Nanobody mutations on the surface of ribonuclease VapC

The binder covers a mostly helical surface of ribonuclease VapC from Spirochaetota. One side is a proline-rich stretch, partly loop, with exposed backbone. Beside it, helices present nonpolar side chains bordered by charged ones. Every structure and binding effect described here is inferred by computation, and none has been observed in an experiment.

Target sequence: MKTLYLLDTNIVSEPLKPVPDSRVLERLRRCDGMAAIPSVVWHELLFGVIRLPQGAGQRRLHAYLLEVVAPSLPVLAYDDHAAWVHASFRANLETEGKAQGFADGLIAATALANNLILVTRNTQYFRSIPNLNMENWFEA

Starting nanobody sequence: EVQLVESGGGLVQAGGSLGLSCSASGLISSIFNMGWYRQAPGKQREFVARIFRNGVTDYADTVKGRFTISRDNAKNTVYLQMNSLKPEDTAVYYCSSLDTNFRQYWGQGTLVTVSS

Residues are numbered sequentially along each chain, not by an antibody scheme. Mutations are always in the binder. Each variant is built on and compared with the reference, the best design up to that point.

What happens with R50->W and F52->Y, both in CDR2?

Result: Computed binding goes down sharply, and the variant has no reliable pose. In the reference, binder R50 hydrogen bonds to the backbone of target L16 and K17, while binder F52 rests against target L16 and R60. Tryptophan lacks arginine's flexible reach and multiple donors, a plausible cause, though the mutations are not separated here.

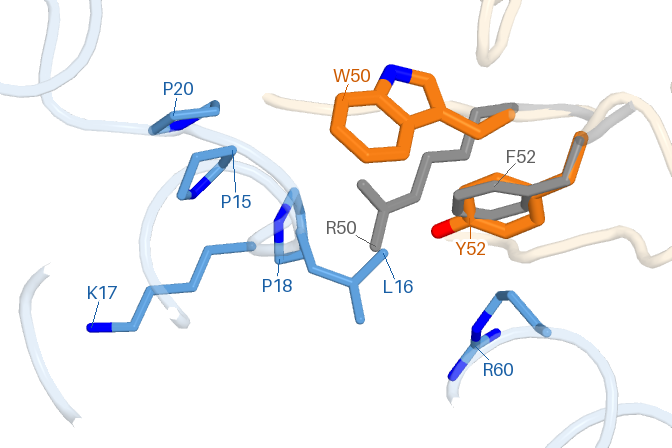
R50->W and F52->Y laid onto the reference pose near target L16, K17 and R60, with old side chains gray, new ones orange and target residues blue. Here and below, any dashes link polar atoms that lie close in one sampled model; the discussion ignores those that don't recur across predictions.

How does R103->G in CDR3 compare?

Result: It outperforms the reference by a wide margin in silico. Binder R103 lies against target R29, putting positive charges together, whereas glycine only grazes that residue. Relief of this repulsion probably helps, and the loop also makes new contacts with target S72, a backbone hydrogen bond from binder T100 and packing from F102. This variant becomes the reference.

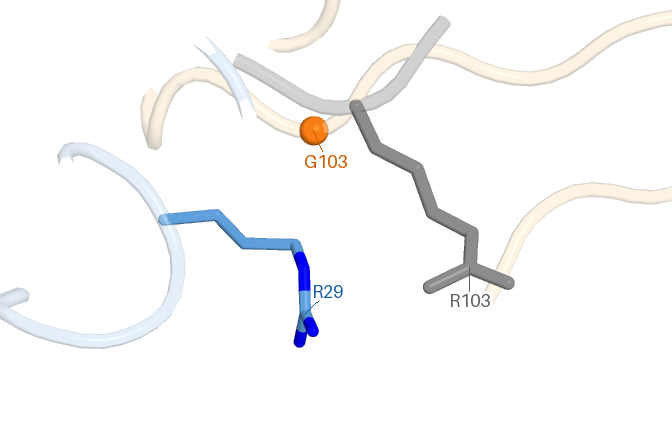
R103->G beside target R29.

What follows from F52->I in CDR2 with L98->I in CDR3?

Result: The variant is expected to be a much weaker binder. Binder I52 keeps the contact with target R60 but loses L16, and I98 only brushes target P15, which leucine packs against. Binder Y37 picks up target V19. Isoleucine branches close to the backbone and may lack the reach these sites need.

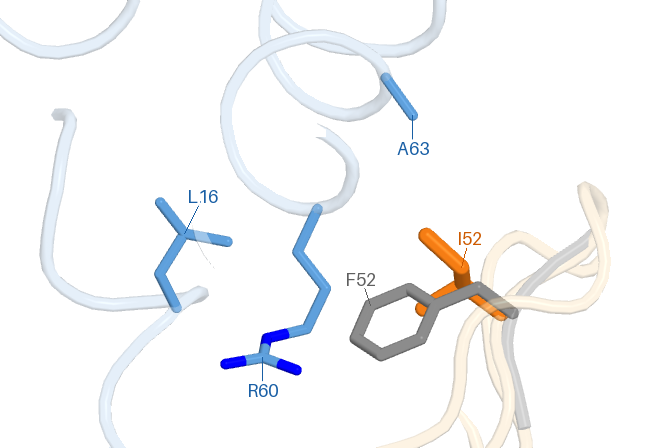
F52->I with target L16, R60 and A63.

What if L98->I comes with I28->T and N33->F in CDR1?

Result: Computed binding is about unchanged, so the reference stays. Binder position 28 has no lasting target contact either way, while F33 gains a light touch on target P15. Binder I98 trades target P15 for L25, and Y37 again meets target V19. This points to F52->I as the larger problem in the previous variant, unless the CDR1 mutations compensate here.

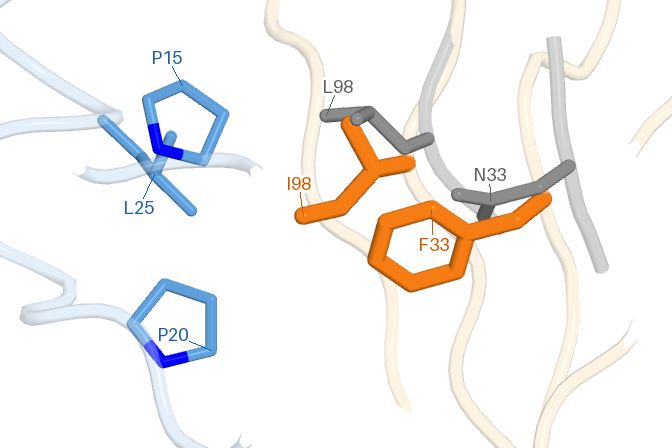
L98->I and N33->F near target P15, P20 and L25.

How does the model respond to F32->Y in CDR1 and G103->N in CDR3?

Result: The variant is far less likely to bind, by the model, and finds no dependable pose. Binder F32 normally nestles against target A63, Y64, E67 and V68, where an added hydroxyl may be hard to accommodate. Asparagine at binder 103, near target R29, could also restrict a loop that glycine leaves flexible.

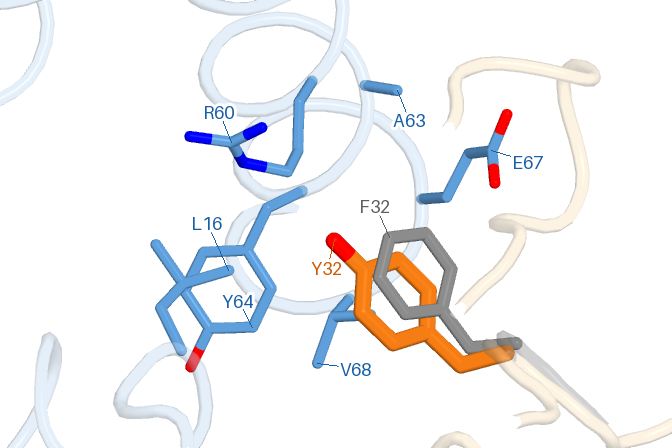
F32->Y with target A63, Y64, E67 and V68.

What is the effect of R50->G in CDR2 and F102->H in CDR3?

Result: The modelled interaction gets much weaker, with no trustworthy placement. Glycine removes the binder side chain that bonds to the backbone of target L16, although it also removes a positive charge near target R60. Histidine puts a smaller, polar ring where binder F102 meets target P15, L28, V68 and S72. Either loss could be responsible.

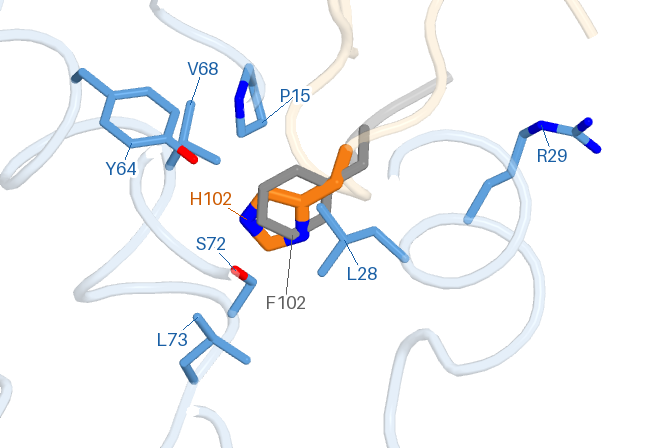
F102->H among target P15, L28, V68 and S72.

Where do N54->T and D58->E around CDR2, plus T100->I in CDR3, lead?

Result: This combination underperforms badly in silico. Binder position 54 stays marginal, and E58 gains packing and a salt bridge with target R60. Binder I100 still touches target V68, but the backbone hydrogen bond that T100 makes to target S72 is gone. That loss may outweigh the new charge pair, although no mutation is isolated.

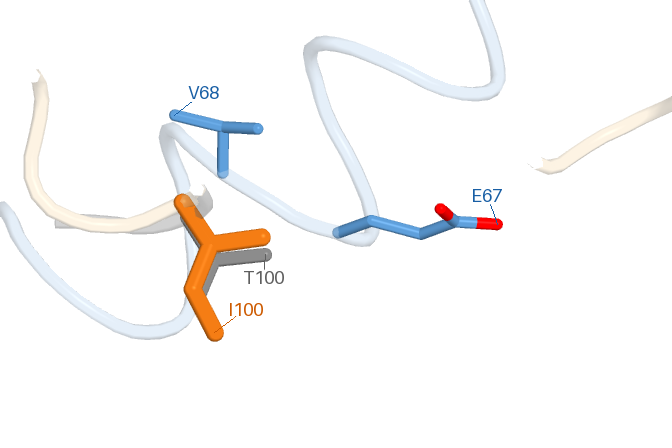
T100->I near target E67 and V68.

What does pairing N33->F with F52->Y do?

Result: Computed binding goes up, and both mutations join the reference. Binder F33 lightly touches target P15 and L16, where asparagine has no steady contact, and Y52 keeps the aromatic packing on target L16 and R60. Binder R50 adds a bond to the backbone of target P18 and no longer sits close to R60, while Y37 gains target V19. The benefit may therefore come through neighbors. Since tyrosine is accepted here, R50->W looks like the main problem in the first variant.

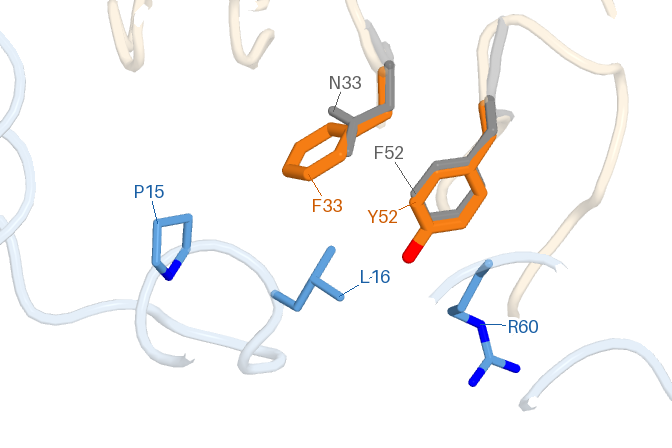
F52->Y and N33->F with target P15, L16 and R60.

How does CDR3 fare with N101->Y, F102->N and Q104->Y?

Result: By the model, binding becomes far less likely, and no pose is convincing. Binder N101 only skims the target, and Q104 leans on target L25. The likeliest cost is replacing binder F102, since a small polar amide is a poor substitute for a ring against target P15, L28 and V68. The bulky tyrosines could also interfere.

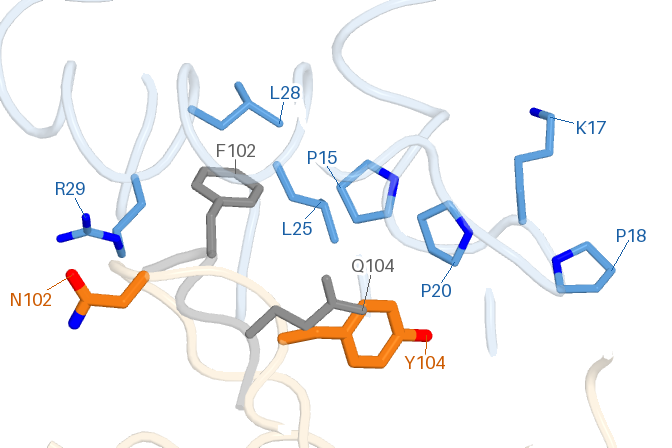
F102->N and Q104->Y laid onto the reference pose near target P15, L25 and L28.

What comes of M34->V in CDR1 together with D58->E and L98->M?

Result: The variant is expected to be a stronger binder and becomes the reference. Binder position 34 has no steady target contact before or after. In the current reference, binder D58 forms a salt bridge with target R60, whereas E58 only packs against it. Binder M98 keeps target P15 but gives up L25, and F102 gains target R29. Flexible methionine may let CDR3 settle better, but the contacts do not clearly explain the gain.

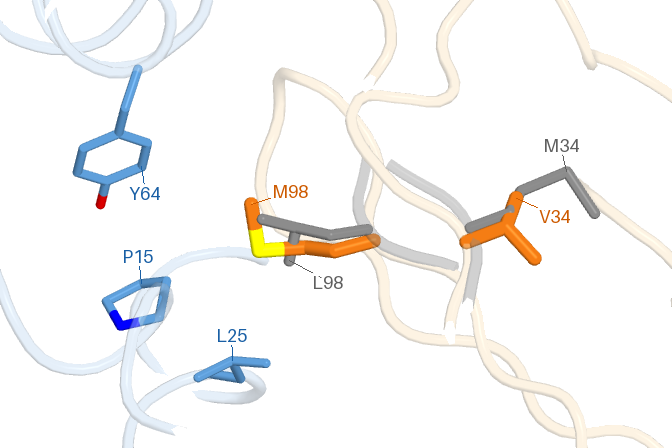
L98->M and M34->V, with target P15, L25 and Y64.

What happens when CDR2 carries R50->F and Y52->S?

Result: The modelled interaction weakens greatly and the pose shifts. Binder F50 cannot make arginine's bonds to the backbone of target L16, K17 and P18, and lies against R60 and A63 instead. Binder S52 bonds to target E67 in place of packing on L16 and R60, and F33 takes over target A63 and Y64 from F32. The new contacts apparently do not replace the old anchors.

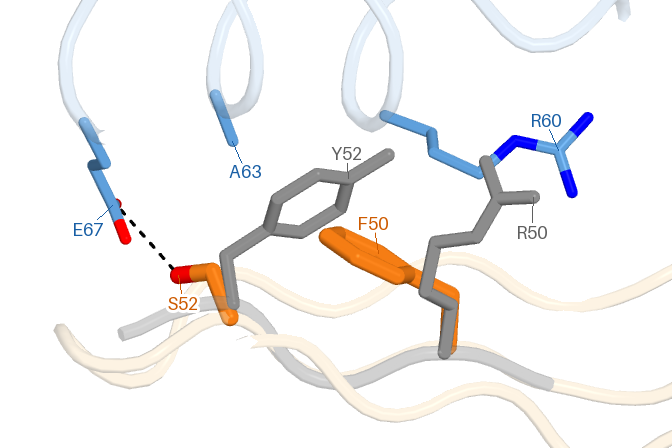
R50->F and Y52->S near target R60, A63 and E67, with the old binder laid onto the new pose.

How do F32->L and R50->N compare with the reference?

Result: Computed binding falls steeply, leaving no reliable pose. Leucine stays nonpolar but offers less flat surface to the patch around target Y64 and V68. Asparagine can donate hydrogen bonds, but is probably too short to span target L16 to P18 as binder R50 does.

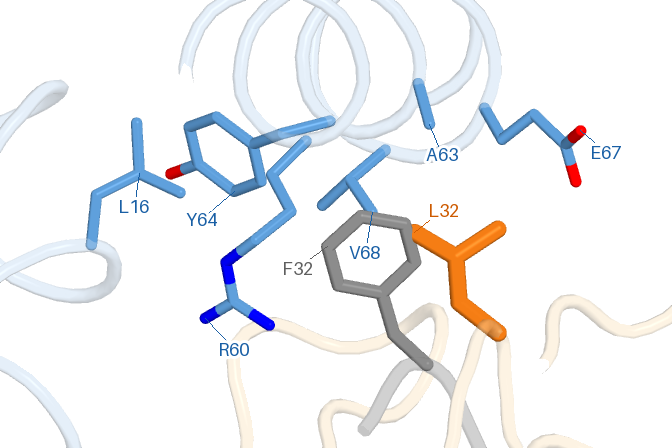
F32->L with target A63, Y64, E67 and V68.

What about F32->Y, F33->L and M98->R?

Result: The variant strongly underperforms in silico and cannot be placed with confidence. Tyrosine again alters the binder ring that meets target Y64 and V68, and leucine replaces a ring that only grazes target P15 and L16. Arginine brings a charge to where binder M98 touches nonpolar target P15. Both variants with Y32 lose their pose, which casts suspicion on it without isolating it.

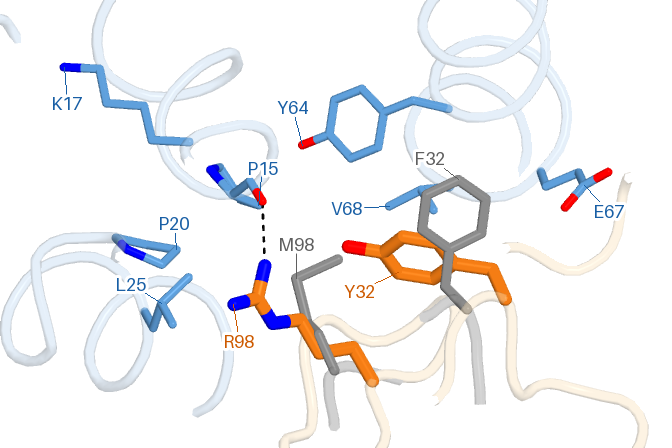
F32->Y and M98->R near target P15, Y64 and V68.

What is the outcome of N54->D with F102->Y?

Result: A much weaker binder is expected. Binder D54 remains at the fringe, just touching target R59. Binder Y102 keeps phenylalanine's packing on target P15, L28, R29, Y64 and V68, and adds a hydrogen bond to Y64. These contacts do not explain the drop. Burying a hydroxyl may cost more than its bond returns, or the new charge may be unfavorable.

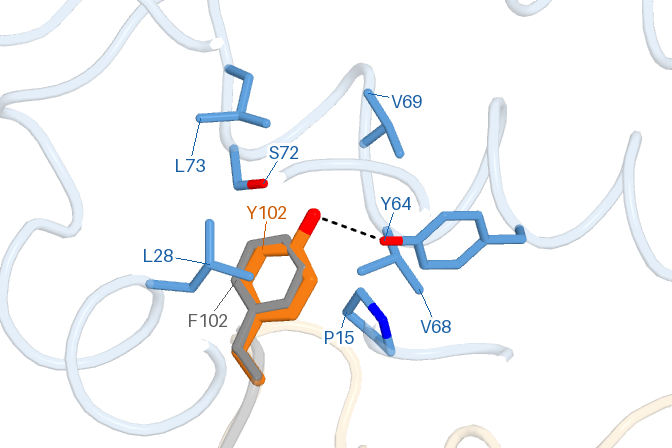
F102->Y among target P15, L28, Y64 and V68.

What do Y52->F, E58->D and Q104->T do together?

Result: Computed binding goes down. Binder F52 still packs on target L16 and R60, and D58 restores the salt bridge to R60. However, the shorter T104 hardly reaches target L25, and binder R50 loses its bond to the backbone of target P18. Once again, a salt bridge from binder 58 does not ensure a better prediction.

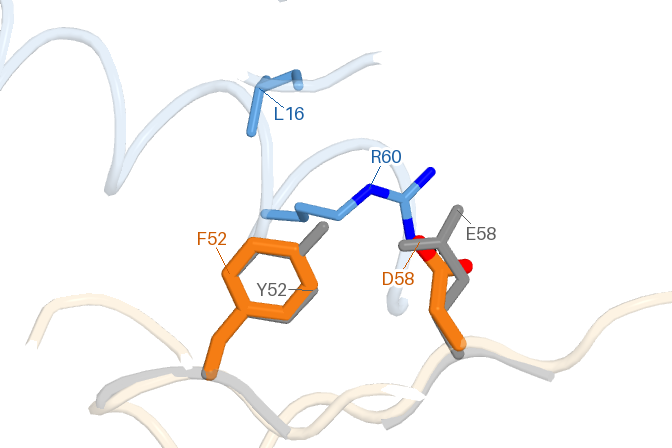
Y52->F and E58->D with target L16 and R60.

How does the binder respond to F32->V, F33->L and N54->F?

Result: The modelled interaction gets far weaker, and no credible pose emerges. Valine is probably too small to cover target A63, Y64, E67 and V68 as binder F32 does. Binder positions 33 and 54 make only glancing contacts in the reference, though a new ring at 54 could crowd target R59 and A63.

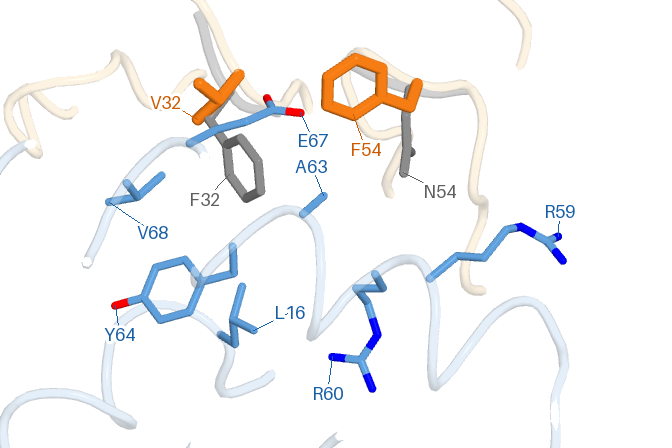
F32->V and N54->F laid onto the reference pose near target R59, A63, Y64 and V68.

What follows from Y52->T, N101->Q and F102->G?

Result: The model finds this variant much less likely to bind and gives it no settled pose. Binder N101 is peripheral, but the other mutations remove the ring against target L16 and R60 and the ring amid target P15, L28, Y64 and V68. Losing so much packing surface is the probable cause.

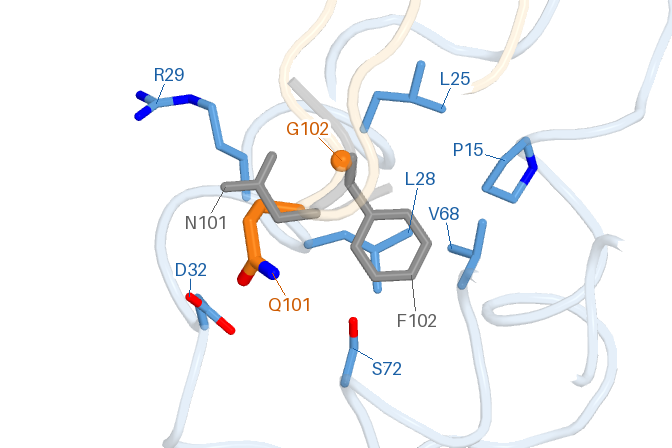
F102->G and N101->Q laid onto the reference pose near target P15, L28, R29 and V68.

What happens with Y52->F and M98->F?

Result: The variant underperforms in silico. Binder F52 retains target L16 and R60, while F98 keeps target P15 and adds Y64. Binder F102 loses Y64 and gains S72, suggesting that the rings compete for space. Binder Y37 loses target V19, and R50 loses its bond to target P18. That bond disappears in both Y52->F variants, hinting that the tyrosine helps position R50.

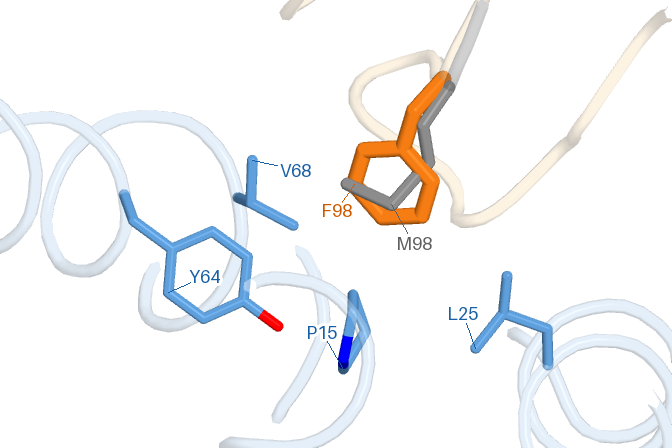
M98->F with target P15, L25, Y64 and V68.

The best design overall carries N33->F, M34->V, F52->Y, D58->E, L98->M and R103->G. It far outperforms the starting nanobody in silico, and its interface is predicted with confidence.

Final sequence: EVQLVESGGGLVQAGGSLGLSCSASGLISSIFFVGWYRQAPGKQREFVARIYRNGVTEYADTVKGRFTISRDNAKNTVYLQMNSLKPEDTAVYYCSSMDTNFGQYWGQGTLVTVSS

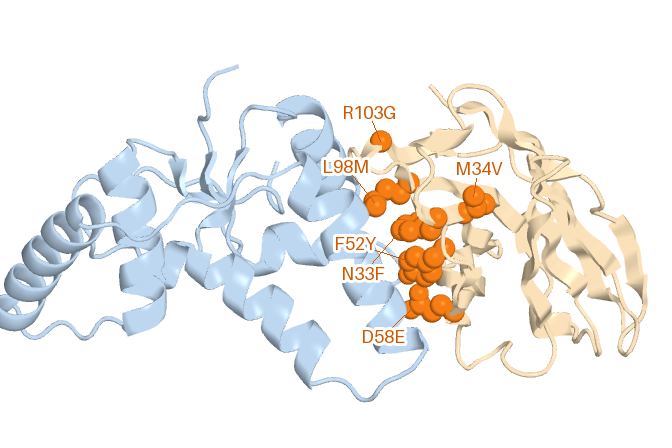
The final complex, with the target pale blue, the binder pale orange and the side chains that differ from the start as orange spheres.

For this target, the predictions favor phenylalanine at binder 32 and 102, covering the largely nonpolar surface around target Y64 and V68. They favor arginine at binder 50, reaching the backbone of target L16 to P18, and an aromatic ring at 52, with tyrosine in the best design. Binder M98 supplies flexible nonpolar packing on target P15, and T100 accompanies a backbone bond to target S72. The best design also retains binder Y37 and F47 on the target's P18 loop and the salt bridge from binder R53 to target E67, none of which is varied.

The clearest thing to avoid is a positive charge at binder 103, beside target R29, since R103->G is the only mutation tested alone. The predictions also disfavor variants that replace R50, remove the ring at 52, or make 32 or 102 smaller or more polar, although these changes always come with others. An extra salt bridge or hydrogen bond does not by itself secure stronger predicted binding.